Biochemist: The target is ferredoxin: MGKYKLEHDRPNCIGCGACAAVCPEFWEMVEDGKSDIKGAPTRSDHWQEAEFDEKDFEGNKEAADACPVNVIHITNKETGEKVI

The starting antibody Fv, numbered sequentially along its heavy (HC) and light (LC) chains, is: VH: QVQLVQSGAEVKKPGASVKVSCKASGYTFTKEWMHWVRQAPGQGLEWMGTILVKVGLPNYAQKFQGRVSMTRDTSTSTVYMELSSLRYEDTAVYYCARPRKIETGRRGSGKKMAIDYWGQGTLVTVSS VL: QSVLTQPASVSGSPGQSITISCTGTSSDVGLLNFLSWYQQHPGKAPKLMIYEATKLSSGVSSRFSGSKSGNTASLTISGLQAEDEADYYCFSRASNGEHVFGGGTKLTVL

The two are predicted to dock like this:
Amino acid sequence: MGKYKLEHDRPNCIGCGACAAVCPEFWEMVEDGKSDIKGAPTRSDHWQEAEFDEKDFEGNKEAADACPVNVIHITNKETGEKVI
Amino acid sequence: QVQLVQSGAEVKKPGASVKVSCKASGYTFTKEWMHWVRQAPGQGLEWMGTILVKVGLPNYAQKFQGRVSMTRDTSTSTVYMELSSLRYEDTAVYYCARPRKIETGRRGSGKKMAIDYWGQGTLVTVSS
Amino acid sequence: QSVLTQPASVSGSPGQSITISCTGTSSDVGLLNFLSWYQQHPGKAPKLMIYEATKLSSGVSSRFSGSKSGNTASLTISGLQAEDEADYYCFSRASNGEHVFGGGTKLTVL
Repeated sequence: MGKYKLEHDRPNCIGCGACAAVCPEFWEMVEDGKSDIKGAPTRSDHWQEAEFDEKDFEGNKEAADACPVNVIHITNKETGEKVI
Repeated sequence: QVQLVQSGAEVKKPGASVKVSCKASGYTFTKEWMHWVRQAPGQGLEWMGTILVKVGLPNYAQKFQGRVSMTRDTSTSTVYMELSSLRYEDTAVYYCARPRKIETGRRGSGKKMAIDYWGQGTLVTVSS
Repeated sequence: QSVLTQPASVSGSPGQSITISCTGTSSDVGLLNFLSWYQQHPGKAPKLMIYEATKLSSGVSSRFSGSKSGNTASLTISGLQAEDEADYYCFSRASNGEHVFGGGTKLTVL
């Protein structure tokens, strides 16, 4: 289990490509023009969810920071803190 | 101090192209988006598009799609906006503008923010 | 087509409070959380006054405040002063994915 929860409000993604460009290890652009968290299951609300450890924090934080519509969220699972 | 210094005024004929530069200093150039905003004489502000400097990824307003190109040169910390097929209505002051970078700390301060720094503006006049 | 609608002009006397509105579509409601307000004096670049709909930018007088309700954001200026005479713009992300400025409001101080 990773230290951080990564969430993507995919329905509201606009397909700007920033997350995939800055963090290609976790993010990819797909055929409907939106981005996916690679390999992440889709929840019933159509969000995507994954976990990652501290080594991937900088990359995923950068992806979330670059998102112009703020649809990428990071929660510290150990503290409950919403990072973004 | 953050500074955005733009190239000088230009006069162009209809059908020509113009390329405006914006040299950035005082911050980590590659960590930010850069917007381009124009204002025709006596008119309001009009967002033209933005570029994610790190990777050179542009997002253009649909009105300008096909006529605008936004690029950057990381070695000179400069962004460029090129507008082609100029018309009289393209006469305007063109601004580069940086959205406010979010803050230190690990809490929720990474949300995309308002434009906090503006270039001095570049007047482009389209006349015969 | 996404549009942020502002009144073309508003006016007030020194010492009064005035409110400038910025209305998006119903699909813009959640996006107004990212809305910002700018003041522009003639011949100058815009100045950020309010960000995230309600937060005062550093160095800006507390006479300026922002609020939102439904699909409308509002800029309120209390204790109106002559130097407040300027053009005011809202700016946000529209539901179509573009950034957009409102049409602008000219504030006249009588």

Structural biologist: All structures and binding effects here are computed rather than measured.

Biochemist: Does HC Leu52Pro with LC Phe34Met retain, exceed or fall short of the starting design's binding?

Structural biologist: It is predicted to fall far short, so the start remains the parent. In CDR-H2, HC Leu52 rests on the target's helical Ala18, while LC Phe34 grazes target Val69 and Asn70. The mutant cannot be placed reliably. Proline may distort the loop, but either edit could be responsible.

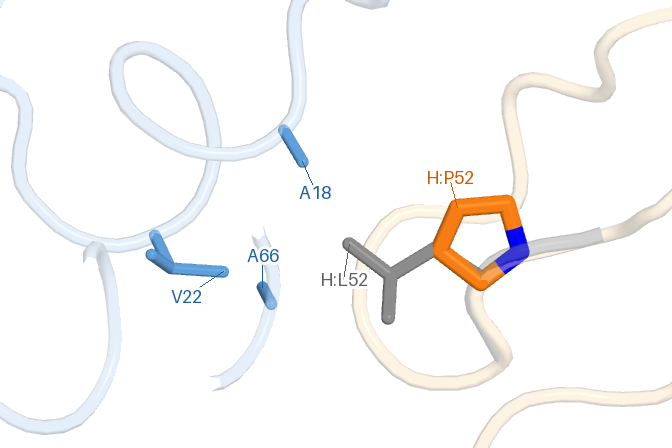
HC Leu52Pro overlaid on the parent's pose, with the old side chain gray, the new one orange and target Ala18, Val22 and Ala66 blue. Dashes in these pictures mark polar contacts in a single prediction; the discussion ignores those that don't recur across predictions.

Biochemist: Would HC Lys54Arg with HC Arg107Asn tighten or loosen the grip?

Structural biologist: Neither, by prediction, so the parent stays. HC Arg54 preserves the salt bridge to target Glu62 and reaches Val22. In CDR-H3, Asn107 hydrogen-bonds to target Glu81, but LC Arg93 loses target Val69.

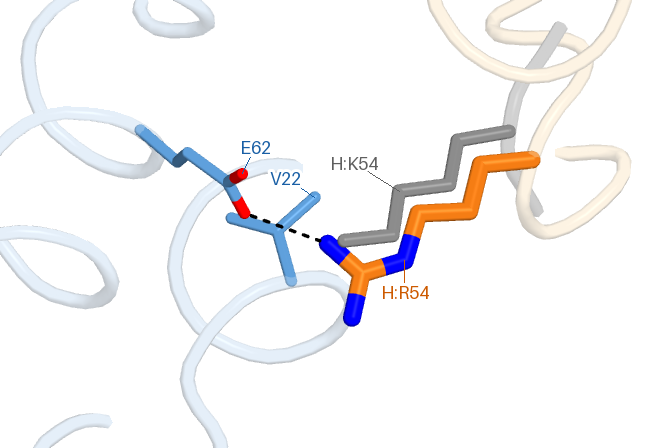
HC Lys54Arg beside target Val22 and Glu62.

Biochemist: Would HC Gly108Asp with LC Gly97Ile count as affinity maturation?

Structural biologist: Yes, predicted affinity improves, and this becomes the parent. In CDR-L3, Gly97 hardly reaches target Ile14, whereas isoleucine lies against target Cys16. HC Asp108 only skims target Asn70, so the added hydrophobic packing seems the likelier cause, though neither edit is tested alone.

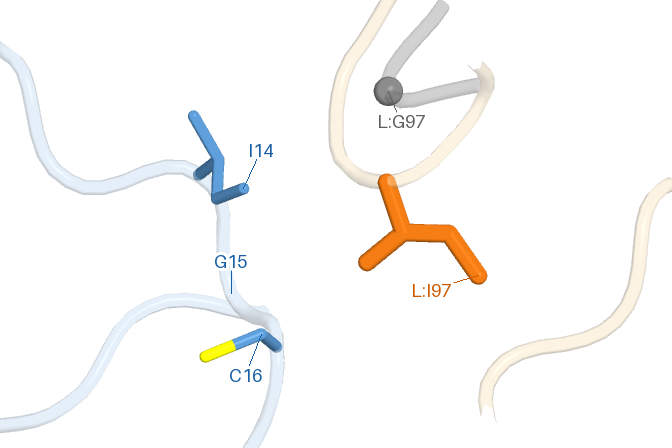
LC Gly97Ile near target Ile14, Gly15 and Cys16, with the old binder overlaid on the new pose.

Biochemist: Quick check on HC Val55Pro, Gly110Val and Lys112Arg: gain, loss or wash?

Structural biologist: A predicted loss, so all are dropped. HC Arg112 keeps lysine's hydrogen bond to the target's Asp65 backbone but gives up packing on Pro68. HC Pro55 settles against target Ala21, apparently without compensating, and HC Val110 remains peripheral.

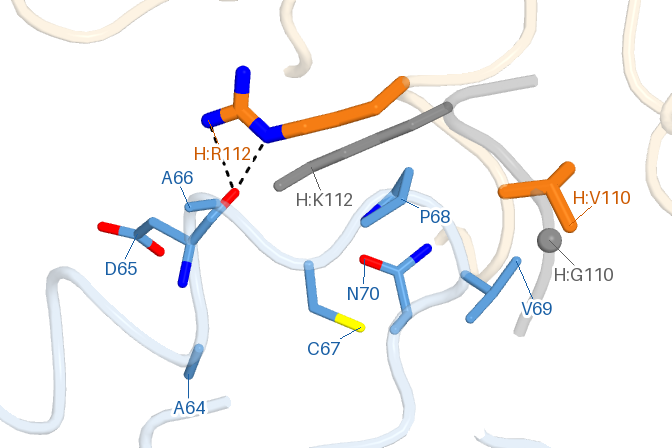
HC Lys112Arg and Gly110Val beside the target stretch from Ala64 to Asn70.

Biochemist: How would you characterise HC Arg107Phe, Lys111Asn and Lys112Met together?

Structural biologist: Unfavourable: modelled binding suffers, and the parent stands. HC Phe107 trades arginine's contacts with target His73, Thr75 and Lys82 for Val83 and Ile84. HC Met112 retains target Pro68 but cannot donate lysine's hydrogen bond to Asp65. Lost polar contacts may contribute.

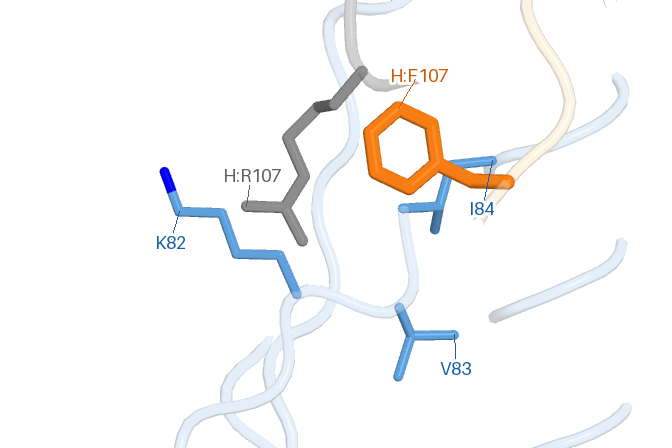
HC Arg107Phe near target Lys82, Val83 and Ile84, with the parent overlaid on the mutant's pose.

Biochemist: Does a mutant with HC Trp33Thr, Val55Met and Asp108Thr match, exceed or trail the parent?

Structural biologist: It trails far behind in predicted binding and has no dependable pose. In the parent's CDR-H1, Trp33 covers target Cys16 and Ala18 and hydrogen-bonds to the Ala66 backbone. Threonine is probably too short to do both; the other edited positions make only glancing contact.

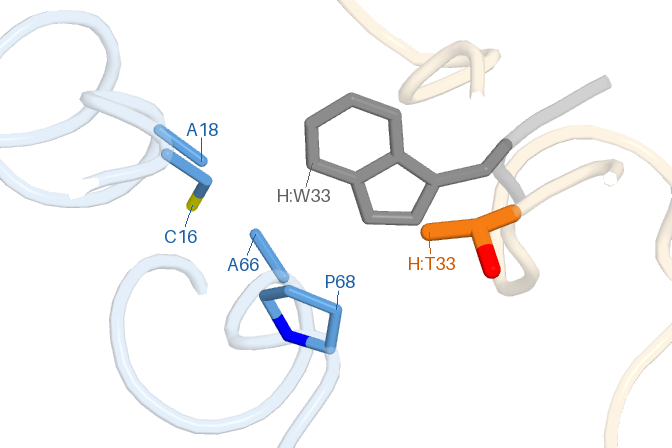
HC Trp33Thr with target Cys16, Ala18, Ala66 and Pro68.

Biochemist: Would HC Arg107Gly and Lys111Arg with LC Arg93Ile tighten or loosen the hold?

Structural biologist: They are predicted to tighten it, giving a new parent. LC Ile93 keeps target Ile14 and adds Val69, a plausible hydrophobic match. HC positions 107 and 111 disengage, while HC Gly105 forms a backbone-to-backbone hydrogen bond with target Val83. Removing HC Arg107 may also relieve repulsion from target Lys82.

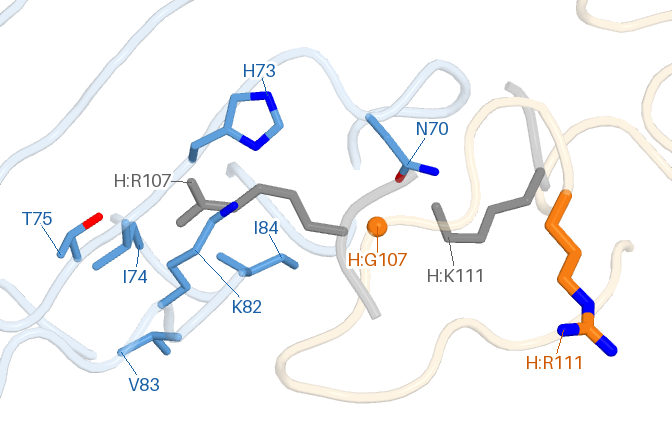
HC Arg107Gly and Lys111Arg near target Asn70, His73, Thr75, Lys82 and Val83.

Biochemist: Is HC Leu57Glu with LC Asn96Trp an affinity-maturing change?

Structural biologist: No, computed affinity erodes sharply, so neither is kept. In the parent, HC Leu57 lies on target Gly17 and LC Asn96 brushes target Ile14. Burying a charge or crowding in a large ring could be costly, but the mutant gives no trustworthy pose to check.

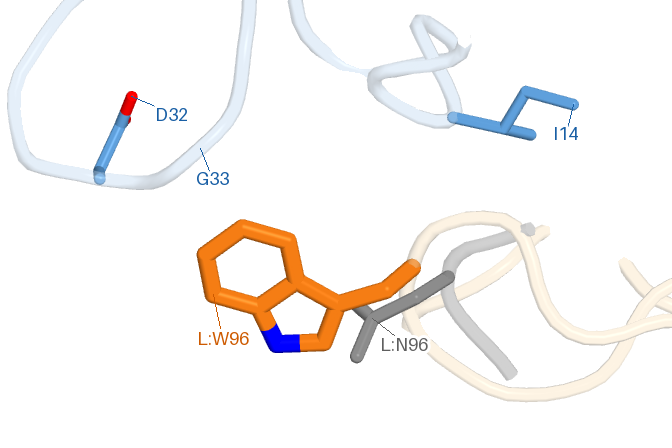
LC Asn96Trp with target Ile14, Asp32 and Gly33.

Biochemist: HC Leu52Gln with HC Thr104Phe: gain, loss or wash?

Structural biologist: A large predicted loss. HC Gln52 retains target Ala66 but loses Ala18, suggesting that an amide suits these methyl groups poorly. HC Phe104 meets target Asp65, and the backbone bond to target Val83 disappears, so that edit may share the blame.

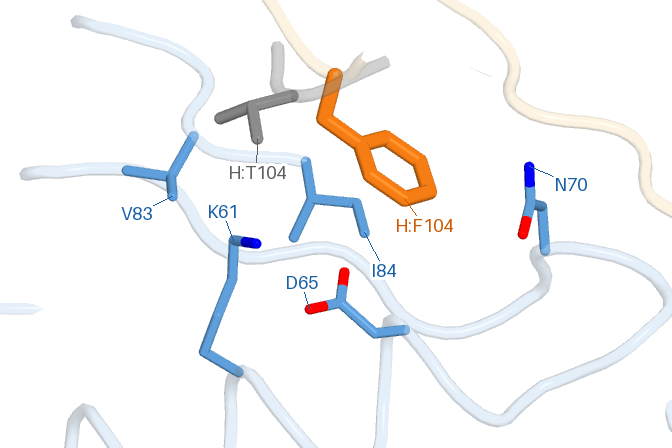
HC Thr104Phe near target Lys61, Asp65 and Val83.

Biochemist: Characterise the effect of HC Trp33Lys and Leu57Gln with LC Asn96Val.

Structural biologist: Strongly unfavourable for predicted binding, with no convincing placement. The parent's HC Trp33 and Leu57 cover target Cys16, Gly17 and Ala18. Flexible polar side chains are probably poor substitutes on that nonpolar patch.

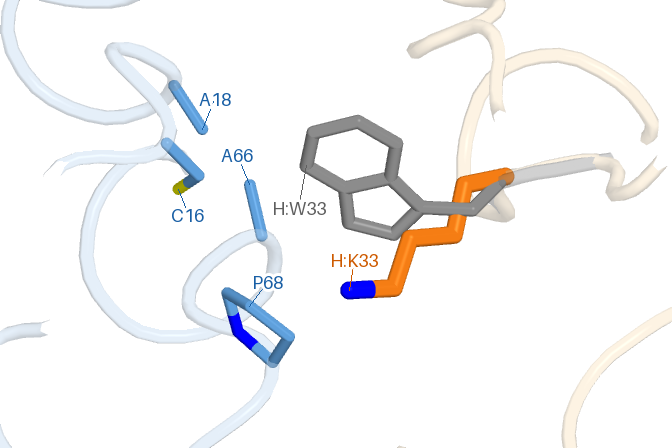
HC Trp33Lys overlaid on the parent's pose, near target Cys16, Ala18, Ala66 and Pro68.

Biochemist: With HC Leu57Phe, Asp108His and Lys112His, is the parent's binding retained, exceeded or reduced?

Structural biologist: Roughly retained, by prediction, and the parent stays. The pose shifts: HC Phe57 extends from target Gly17 to Cys16, Ala18 and Ala21, and HC His108 bonds to the target's Lys82 backbone. HC His112, however, loses lysine's hydrogen bonds around target Asp65. These changes may cancel.

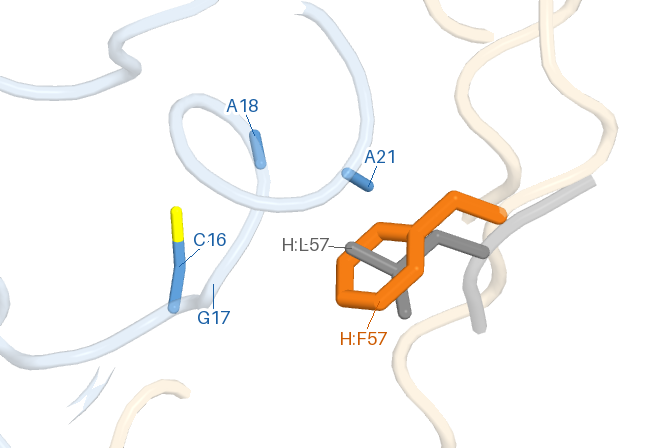
HC Leu57Phe with target Cys16, Gly17, Ala18 and Ala21.

Biochemist: Would HC Trp33Met with HC Asp108His make the grip tighter or looser?

Structural biologist: Much looser, as modelled. HC Met33 touches target Ala66 but lacks tryptophan's hydrogen bond and its coverage of Cys16 and Ala18. HC position 108 has no lasting contact before or after, which points toward the missing indole ring.

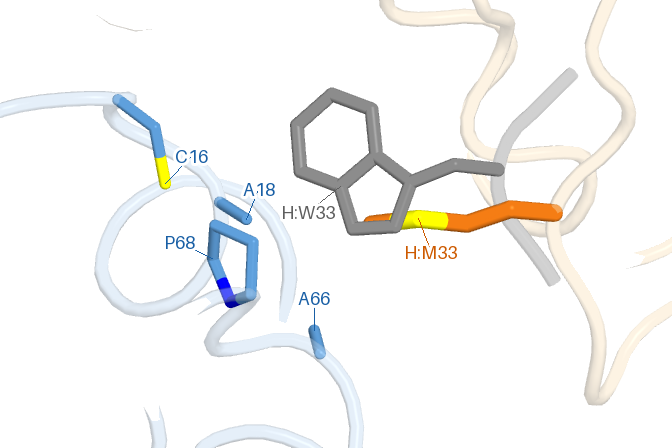
HC Trp33Met with target Cys16, Ala18, Ala66 and Pro68.

Biochemist: Do HC Leu57Tyr and Ser109Ala with LC Phe34Arg mature affinity?

Structural biologist: No, predicted affinity declines. HC Tyr57 spreads beyond target Gly17 and bonds to the Cys16 backbone, HC Ala109 meets target Asn70, and LC Arg34 keeps target Val69. Losses elsewhere may outweigh this: HC Trp33 leaves target Cys16, and LC Ile93 leaves target Ile14.

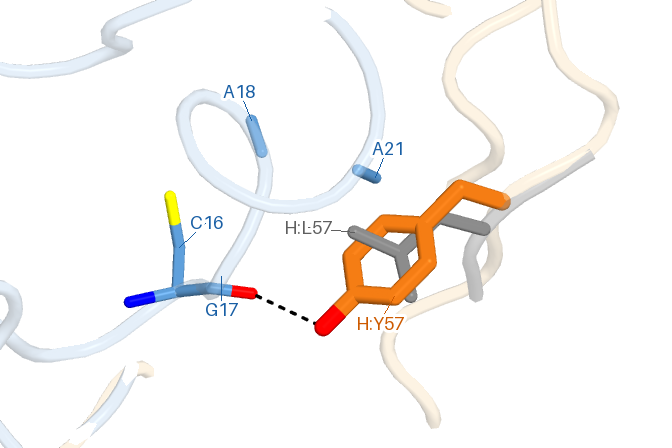
HC Leu57Tyr with target Cys16, Gly17, Ala18 and Ala21.

Biochemist: Gain, loss or wash for HC Ile102Leu with HC Lys112Pro?

Structural biologist: A predicted wash, leaving the parent unchanged. Neither new residue engages steadily, so lysine's bonds to target Ala64, Asp65, Cys67 and Asn70 vanish. New packing may compensate, with LC Ile93 reaching target Pro68 and LC Ile97 reaching target Ile14.

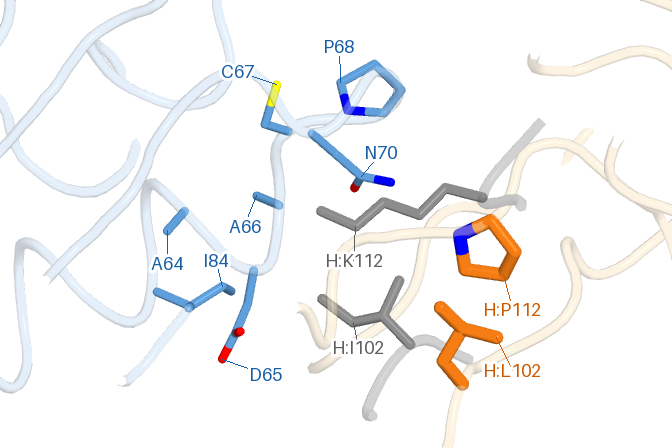
HC Lys112Pro and Ile102Leu near target Ala64 through Pro68 and Asn70.

Biochemist: Does HC Trp33Asn with HC Lys112Tyr equal, exceed or fall short of the parent?

Structural biologist: Its computed binding falls far short, and its pose is unresolved. Both original side chains hydrogen-bond to the target backbone around Ala66. Since other mutants tolerate losing HC Lys112, losing tryptophan is the likelier cause, though tyrosine's bulk could contribute.

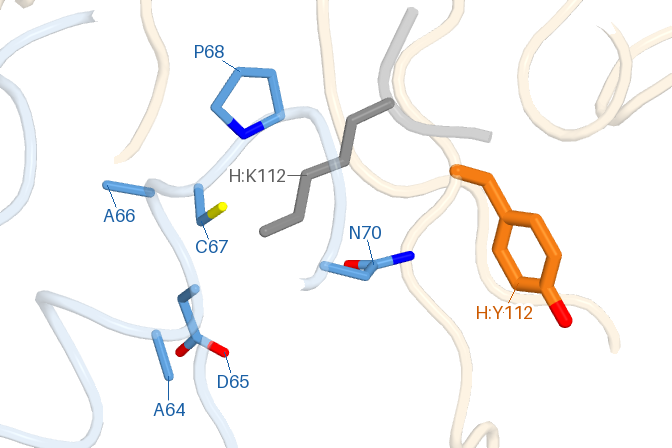
HC Lys112Tyr near target Ala64 through Pro68 and Asn70.

Biochemist: Would HC Leu52Val, Ile102Leu and Ser109Glu tighten or loosen binding?

Structural biologist: They are expected to loosen it greatly. The pose moves, HC Val52 exchanges target Ala18 and Ala66 for Cys16, and HC Trp33 loses its hold on both alanines. Valine may be too short to brace this arrangement; the other new residues make little or no contact.

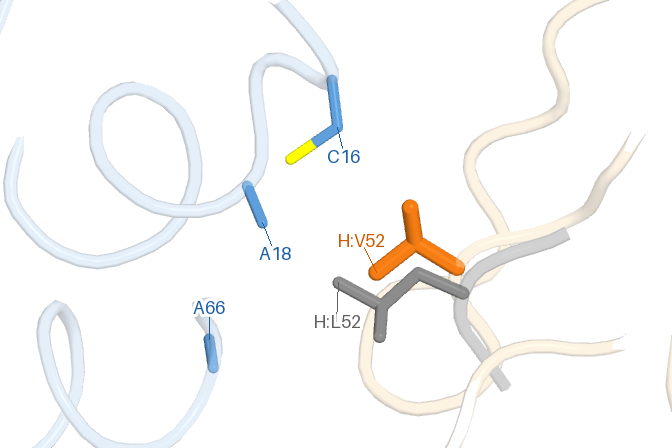
HC Leu52Val near target Cys16, Ala18 and Ala66, with the parent overlaid on the mutant's pose.

Biochemist: Would HC Ser109Gly with LC Asn96Gly be considered affinity-maturing?

Structural biologist: Yes, predicted affinity rises, and both are kept. HC Gly109 loses serine's faint contact with target Asn70, and LC Gly96 still only grazes target Ile14. Neighbouring LC Ile97 now packs against that isoleucine, while the backbone bond to target Val83 goes. Glycine may let the loops settle, but the contacts alone do not explain the gain.

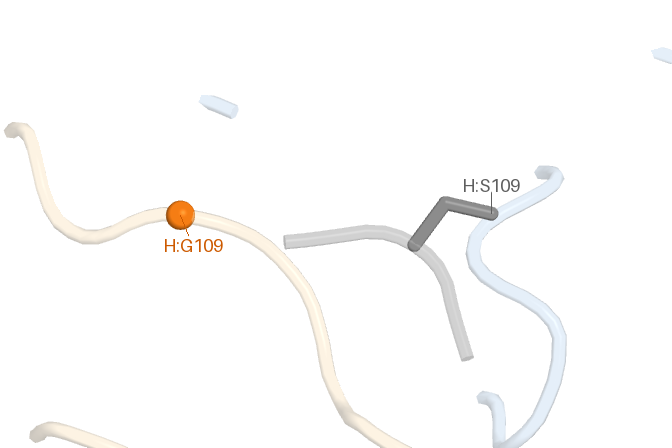
HC Ser109Gly, with the old binder overlaid on the new pose and no target residue close enough to draw.

Biochemist: Which design is best overall?

Structural biologist: This mutant, predicted to bind far better than the start, with a confidently modelled interface. It carries HC Arg107Gly, Gly108Asp, Ser109Gly and Lys111Arg, plus LC Arg93Ile, Asn96Gly and Gly97Ile: VH: QVQLVQSGAEVKKPGASVKVSCKASGYTFTKEWMHWVRQAPGQGLEWMGTILVKVGLPNYAQKFQGRVSMTRDTSTSTVYMELSSLRYEDTAVYYCARPRKIETGRGDGGRKMAIDYWGQGTLVTVSS VL: QSVLTQPASVSGSPGQSITISCTGTSSDVGLLNFLSWYQQHPGKAPKLMIYEATKLSSGVSSRFSGSKSGNTASLTISGLQAEDEADYYCFSIASGIEHVFGGGTKLTVL

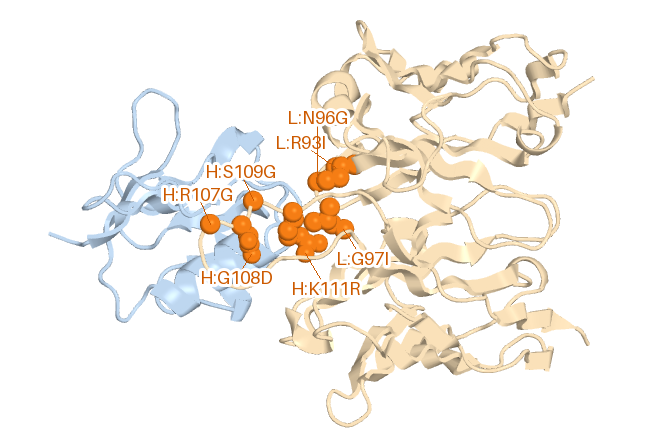
The final complex, with the target pale blue, the binder pale orange and side chains that differ from the start as orange spheres.

Biochemist: What does this target want from a binder?

Structural biologist: The predictions favor tryptophan at HC 33 and leucine at HC 52, together covering target Cys16, Ala18 and Ala66, with the indole supplying a hydrogen bond to the backbone. They also favor isoleucines at LC 93 and 97 around target Ile14 and Cys16. Around that core, HC Val55 and Leu57 and LC Phe34 provide nonpolar packing, HC Asn59 bonds to target Cys16, and a positive charge at HC 54 pairs with target Glu62.

CDR-H3 appears more forgiving, and glycines at HC 107 and 109, as at LC 96, accompany predicted gains. Because the edits come in groups, individual preferences remain inferences. Still, the predictions argue against replacing HC Trp33 or Leu52, putting glutamate or glutamine at HC 57, or adding peripheral contacts at the core's expense.